# Mutations in a minibinder against the EF1B guanine nucleotide exchange domain

The target is the translation elongation factor EF1B beta/delta subunit guanine nucleotide exchange domain-containing protein.

Target sequence: MICVGHVVVKYKVTLDQPEDGSPDYEGIASVISDFEEVQEVEVKPLAFGMMYIEVQAVLGEGEGIVDGFEDKVKQVDDLVGQIEALEMGRL

Starting binder sequence: NFRSLSRREKRDAIDTRILLARNIIILLRRMAREGFSSDEDRRRYRRGVIELRIVRIEIRIMRRAAQ

Predicted complex (target, then binder):
């Protein structure tokens, strides 16, 4: 019998503030929501009109899978600054 | 809780706060450059300065706890 482990991770994705205007939160969130691993995406308020993107993903437990997914999210847009795992649960 | 996080998770949490502080600085500079047209604008700016101070204190506390 082969067991395949998965985890559910809730991420906080924080964006850089550009010198002018504001990030395209909904556009970036839309790209992230299209990833196979992603269950839910929500743009949430932070402060001073800044928002962050909350991402819930189901990931395999294999070596490098979590790191690879996080790198993919960081590459969605030049303004993606930090990604932080808030919660993790095993399936 | 910060203490129960892994070394990597602690670094990520600190880095997120550093990014937040940088973003607040950018927004405060924009507000000052555009000027204040009302008392509400000035109050918002002062609240931002306080928030920046709090975030900087949090970063120092987190760095010490991560050593």
């Amino acid at each position: 019998m082969i067991c395949v482990g998965h985890v559910v991770v809730k991420y906080k994705v924080t964006l850089d503030q550009p010198e002018d205007g504001s990030p395209d939160y909904e556009g970036i969130a839309s790209v992230i929501s299209d990833f196979e691993e992603v269950q839910e995406v929500e743009v949430k308020p932070l402060a001073f009109g800044m928002m962050y993107i909350e991402v819930q993903a189901v990931l395999g437990e294999g070596e490098g899978i979590v790191d690879g997914f996080e790198d993919k999210v960081k590459q969605v847009d030049d303004l993606v600054g930090q990604i932080e795992a808030l919660e993790m649960g095993r399936l | 809780n910060f203490r129960s996080l892994s070394r990597r998770e602690k670094r990520d949490a600190i880095d997120t706060r550093i990014l937040l502080a940088r973003n607040i600085i950018i927004l405060l500079r924009r507000m000052a450059r555009e000027g204040f047209s009302s008392d509400e604008d000035r109050r918002r700016y002062r609240r931002g300065v306080i928030e920046l101070r709090i975030v900087r204190i949090e970063i120092r506390i987190m760095r010490r706890a991560a050593q």

All structures and effects on binding described here are computational predictions, not measurements.

## Trial 1: Thr16→Lys/Leu19→Tyr

Both mutations lie in binder helix 1, where Thr16 grazes target Thr14, Gln82 and Glu84, and Leu19 rests against target Thr14, Asp16, Gly81 and Gln82. Predicted binding after Thr16→Lys/Leu19→Tyr is far weaker, so the starting design remains the incumbent, the best so far. The variant cannot be placed reliably on the target. Either larger side chain might crowd the target's strands, but this trial does not separate them.

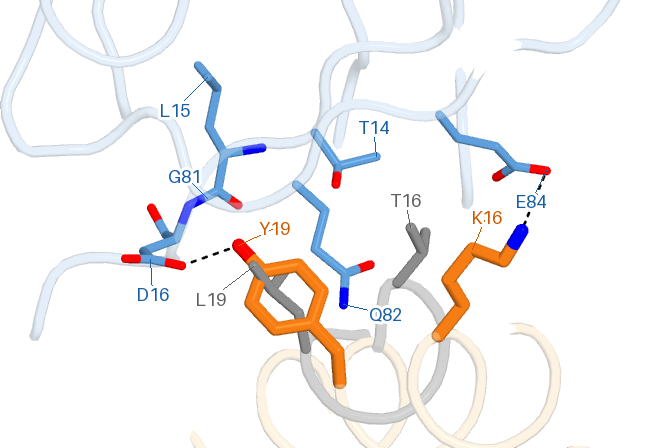
Thr16→Lys/Leu19→Tyr near target Thr14, Asp16, Gln82 and Glu84, with old side chains gray, new ones orange and target residues blue. These views use one predicted model apiece and draw its polar contacts as dashes; the text counts only contacts that most of the models share.

## Trial 2: Asp15→Val/Leu20→Phe

In helix 1, binder Asp15 lies against target Gln82, and binder Leu20 against target Leu46 and Met50. When Asp15→Val/Leu20→Phe is applied, contact with the target is expected to weaken, and the incumbent stays. Both replacements keep those partners, and the ring also reaches target Ala47, but binder Leu19 loses target Gln82 and binder Arg44 loses target Phe48. The bulkier ring may shift the binder, although the valine could also be responsible.

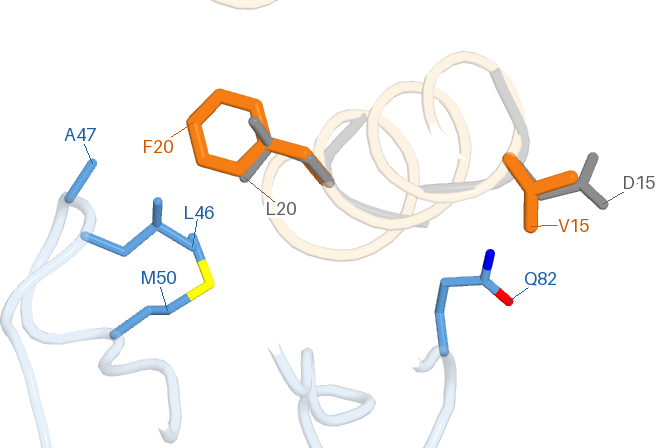
Asp15→Val/Leu20→Phe with target Leu46, Ala47, Met50 and Gln82.

## Trial 3: Asn23→Thr

Binder Asn23, in helix 1, hydrogen-bonds to the backbone of target Leu15 and Gln17 and nestles among target Asp16, Gln17 and Met50. If Asn23→Thr is introduced, the computed verdict for binding is severe impairment, and the mutation is dropped. Threonine still touches target Gln17 and Met50 but forms neither hydrogen bond. Its short, branched side chain probably cannot replace an amide that both donates and accepts hydrogen bonds at a longer reach.

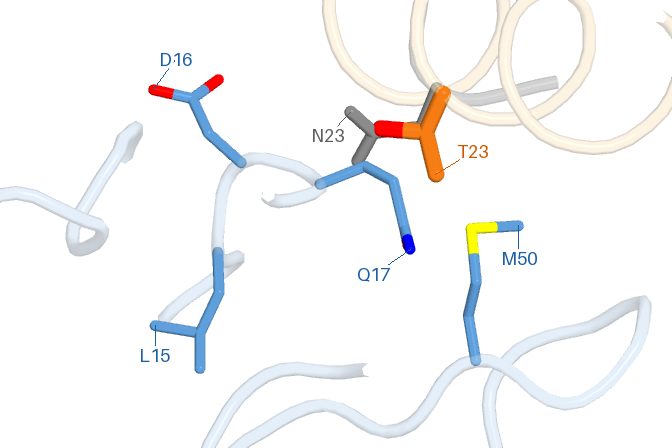
Asn23→Thr with target Leu15, Asp16, Gln17 and Met50.

## Trial 4: Asp12→Glu

Binder Asp12, in helix 1, makes only glancing contact with target Gln82 and Ile83. In the prediction, Asp12→Glu appears to be roughly neutral, and the incumbent is retained. The longer side chain meets target Glu84 but also brings its negative charge near target Glu70, so added contact and repulsion may cancel.

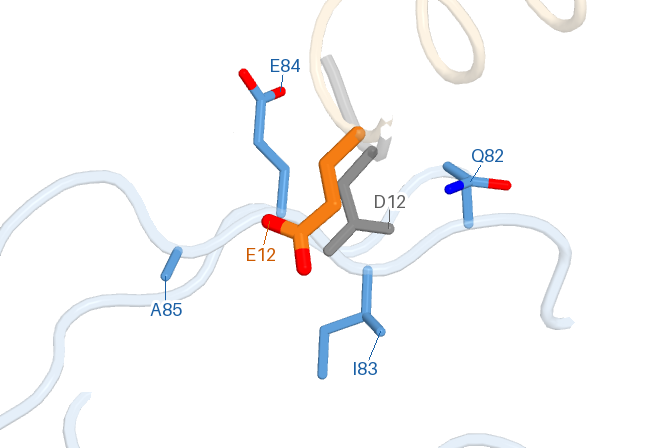
Asp12→Glu with target Gln82, Ile83, Glu84 and Ala85.

## Trial 5: Arg22→His/Leu27→Tyr

Along helix 1, binder Arg22 forms a salt bridge with target Asp16, and binder Leu27 fits against target Gln17, Phe48 and Met50. Due to Arg22→His/Leu27→Tyr, the modelled interaction is undermined, and the incumbent stands. Histidine finds no lasting partner, and tyrosine keeps only target Phe48. New contacts from binder Arg33 to target Asp20 and binder Glu51 to target Phe48 apparently do not offset the lost salt bridge, the reduced packing, or both.

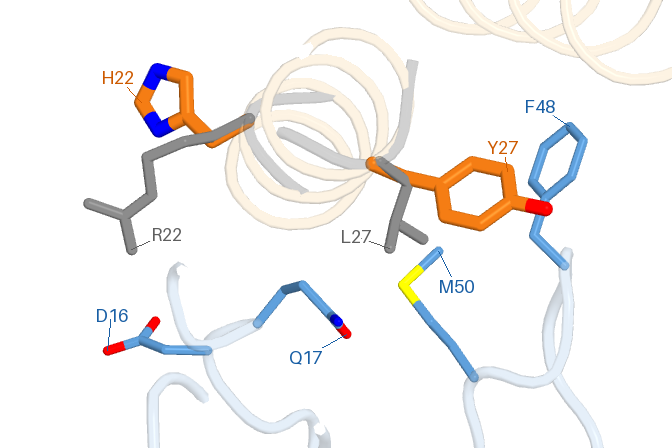
Arg22→His/Leu27→Tyr with target Asp16, Gln17, Phe48 and Met50.

## Trial 6: Ala13→Asn/Leu19→Thr

Binder Ala13, in helix 1, just reaches target Glu84, while binder Leu19 covers target Thr14, Asp16, Gly81 and Gln82. Introduced into this binder, Ala13→Asn/Leu19→Thr is a predicted setback for binding and is not kept. Asparagine hydrogen-bonds to target Glu84, but threonine retains only target Thr14. Losing leucine's broad nonpolar surface plausibly outweighs the new bond.

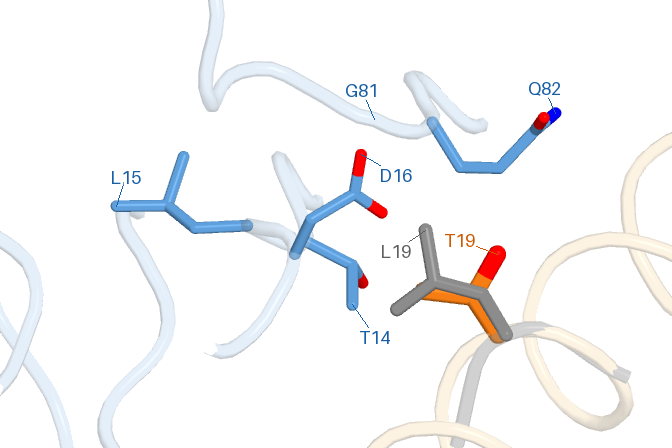
Leu19→Thr with target Thr14, Asp16, Gly81 and Gln82.

## Trial 7: Ile26→Val

Binder Ile26, in helix 1, leans on target Gln17. Predicted binding after Ile26→Val is about the same, leaving the incumbent in place. Valine preserves that contact, suggesting that isoleucine's extra carbon is dispensable. Elsewhere, gains and losses may balance: binder Thr16 bonds to target Glu84 and binder Arg33 to target Glu19 and Asp20, while binder Asp15 and Arg44 lose their packing.

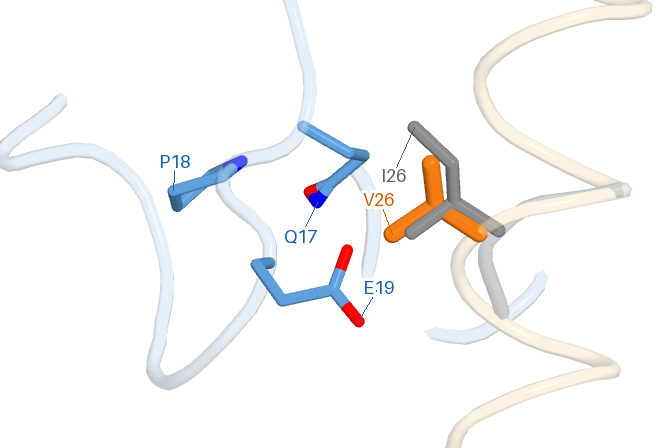
Ile26→Val with target Gln17, Pro18 and Glu19.

## Trial 8: Asn23→Tyr

An aromatic ring replaces the binder amide that bonds to the backbone of target Leu15 and Gln17. When Asn23→Tyr is applied, contact with the target is expected to weaken greatly, and the incumbent stays. No dependable bound arrangement emerges. Since both small threonine and large tyrosine fare badly, this position probably depends on asparagine's particular hydrogen-bonding geometry.

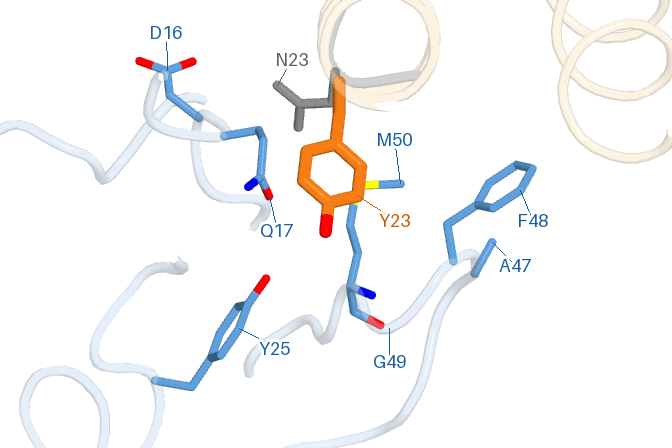
Asn23→Tyr overlaid on the incumbent's pose, with target Asp16, Gln17, Phe48 and Met50 among the residues drawn.

## Trial 9: Thr16→Lys

Binder Thr16, in light contact with target Thr14, Gln82 and Glu84, now changes alone. If Thr16→Lys is introduced, the computed verdict for binding is major impairment, and the incumbent is unchanged. The binder's placement becomes uncertain, so this mutation could suffice to explain trial 1. Although target Glu84 offers an opposite charge, there may be too little room here for a long lysine.

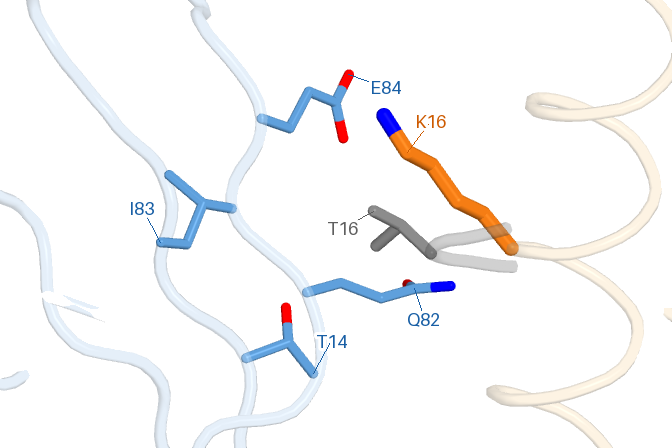
Thr16→Lys with target Thr14, Gln82, Ile83 and Glu84.

## Trial 10: Leu19→Val/Ile24→Ala

Two nonpolar side chains of binder helix 1 shrink: Leu19, which spans target Thr14, Asp16, Gly81 and Gln82, and Ile24, which touches target Phe48. In the prediction, Leu19→Val/Ile24→Ala appears to compromise binding severely, and the pair is discarded. There is no trustworthy complex to inspect. Reduced hydrophobic packing is a plausible cause, but each mutation's share is unknown.

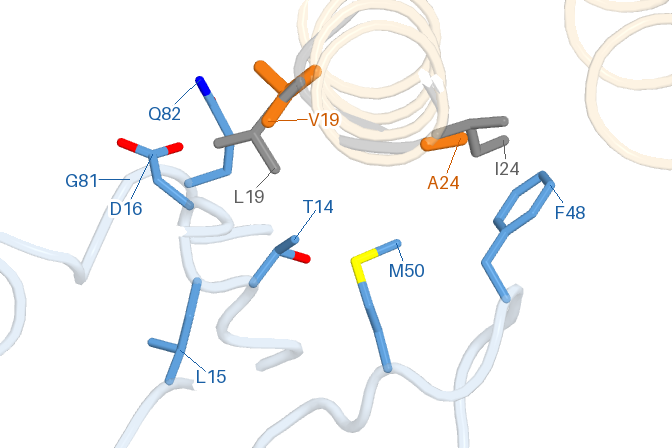
Leu19→Val/Ile24→Ala with target Thr14, Asp16, Phe48, Met50 and Gln82.

## Trial 11: Arg8→Tyr/Leu19→Thr

Binder Arg8, early in helix 1, forms salt bridges with Asp67 and Glu70 on a target helix, while binder Leu19 occupies the patch around target Thr14 and Gln82. Due to Arg8→Tyr/Leu19→Thr, the modelled interaction is badly undermined, and the incumbent holds. Tyrosine makes no persistent contact and threonine only skims its patch, although binder Thr16 and Arg33 gain polar partners. The drop exceeds that of trial 6, which shares Leu19→Thr. This suggests that the lost salt bridges matter, though binder Asn13 may have cushioned the earlier result.

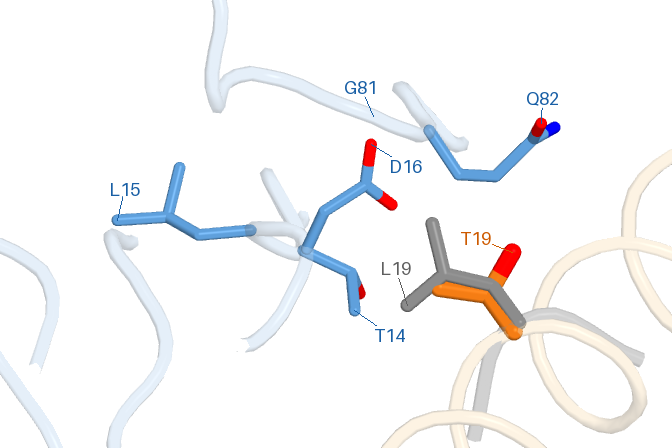
Leu19→Thr with target Thr14, Leu15, Asp16 and Gln82.

## Trial 12: Asp12→Leu/Leu27→His

Binder Asp12 brushes target Gln82 and Ile83, whereas binder Leu27 sits against target Gln17, Phe48 and Met50. Introduced into this binder, Asp12→Leu/Leu27→His is a large predicted setback for binding, and neither mutation is kept. The bound position is unresolved. Polar histidine may suit the largely nonpolar patch poorly, but an effect of the new leucine cannot be excluded.

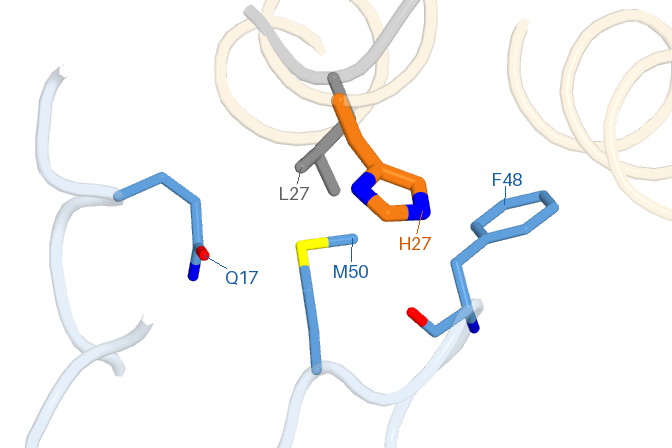
Leu27→His with target Gln17, Phe48 and Met50.

## Trial 13: Leu27→Phe

Binder Leu27 now changes alone, staying hydrophobic beside target Gln17, Phe48 and Met50. Predicted binding after Leu27→Phe is weaker, so the incumbent keeps leucine. The ring retains the same partners, and binder Arg33 and Glu51 gain contacts as in trial 5, while binder Asn23 loses its packing against target Asp16. These contacts do not clearly explain the decline. A ring may simply fit less well, consistent with the tyrosine and histidine variants.

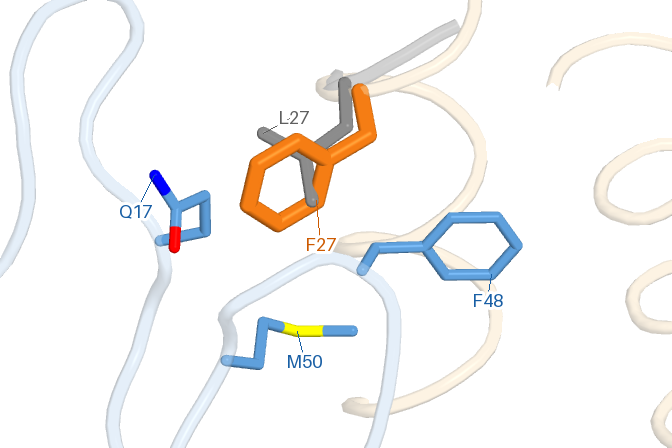
Leu27→Phe with target Gln17, Phe48 and Met50.

## Trial 14: Glu51→Leu

Binder Glu51 lies in helix 2 and has no consistent target contact in the incumbent. When Glu51→Leu is applied, contact with the target is expected to strengthen, and this variant becomes the incumbent. Leucine settles against target Phe48, and binder Thr16 gains a hydrogen bond to target Glu84. That bond also appears in variants that do not improve, so the likelier explanation is that the aromatic ring on this target loop prefers a nonpolar neighbor to a carboxylate.

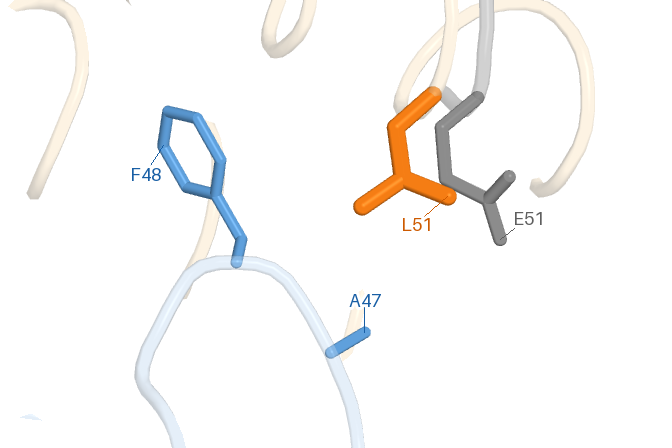
Glu51→Leu with target Ala47 and Phe48.

## Trial 15: Arg30→Tyr

In the incumbent, which now carries Leu51, Arg30 of helix 1 hydrogen-bonds to the backbone of target Pro18, Glu19 and Gly21 and lies against target Asp20. If Arg30→Tyr is introduced, the computed verdict for binding is impairment, and arginine is retained. Tyrosine merely grazes target Glu19 and Asp20, and binder Leu20 loses target Leu46. A single hydroxyl probably cannot replace a guanidinium group that donates to several backbone carbonyls in this acidic loop.

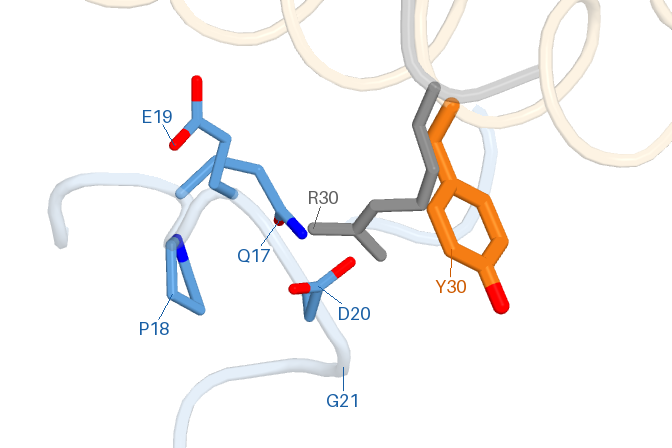
Arg30→Tyr with target Pro18, Glu19, Asp20 and Gly21.

## Trial 16: Ile24→Pro

In the current incumbent, Ile24 lies within helix 1 and makes only marginal contact with target Met50. In the prediction, Ile24→Pro appears to compromise binding severely, and it is not carried forward. No reliable binding mode is found. Proline lacks the backbone amide hydrogen that a helix needs, so it probably distorts the segment bearing binder Asn23 and Leu27.

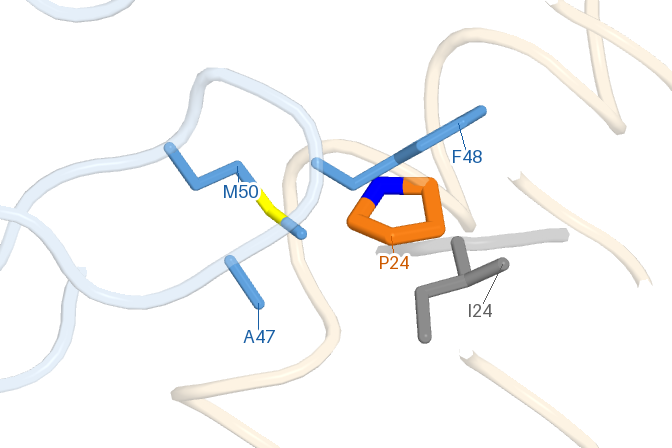
Ile24→Pro overlaid on the incumbent's pose, with target Ala47, Phe48 and Met50.

## Trial 17: Ala13→Lys/Arg47→Glu

Binder Ala13, in helix 1, scarcely reaches target Glu84, and binder Arg47, in helix 2, has no stable target partner. Introduced into this binder, Ala13→Lys/Arg47→Glu is a predicted improvement for binding, and the variant becomes the incumbent. Lysine forms a salt bridge with target Glu84, while glutamate only brushes target Phe48. The salt bridge is the more evident explanation, but neither mutation is tested alone.

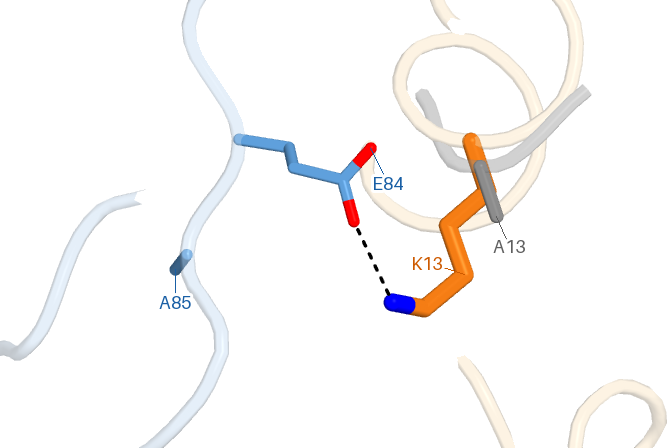
Ala13→Lys with target Glu84 and Ala85.

## Final design: Ala13→Lys/Arg47→Glu/Glu51→Leu

The best design combines the mutations of trials 14 and 17. Its interface is modelled with confidence, and its predicted binding is far better than that of the starting design.

Final binder sequence: NFRSLSRREKRDKIDTRILLARNIIILLRRMAREGFSSDEDRRRYREGVILLRIVRIEIRIMRRAAQ

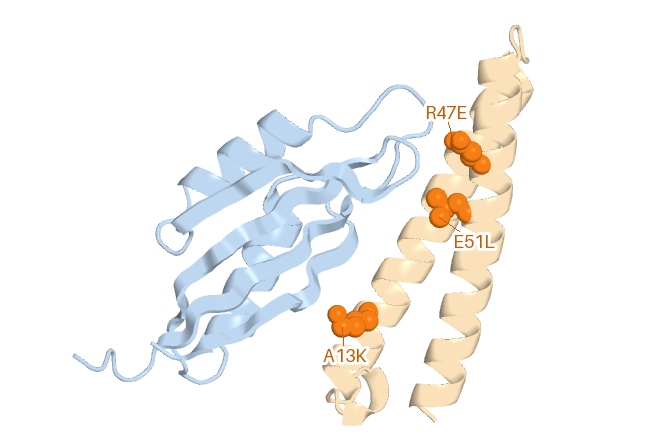
The whole final complex, with the target pale blue, the binder pale orange and side chains that differ from the start as orange spheres.

## What the predictions favor

Binder helix 1 carries most of the interface. The predictions favor Asn23 and Arg30 there, both hydrogen-bonded to the target backbone and both supported by single mutations. They also favor positive charges facing target acids: binder Arg8 with target Asp67 and Glu70, binder Lys13 with target Glu84, and binder Arg22 with target Asp16. The evidence for these charges comes from paired mutations.

For packing, leucine is preferred at binder positions 27 and 51, and probably at 19 and 20. Target Phe48 draws on both helices, meeting binder Leu27, Leu28, Met31, Arg44 and Leu51 in the final design. Binder position 16 is better served by compact threonine than by lysine, while position 12 tolerates glutamate and position 26 valine.

The predictions argue against replacing the binder's backbone-binding side chains, trading its interface leucines for rings or shorter residues, and placing proline within helix 1. Light contact does not make a position free to change, as binder Thr16 and Ile24 illustrate.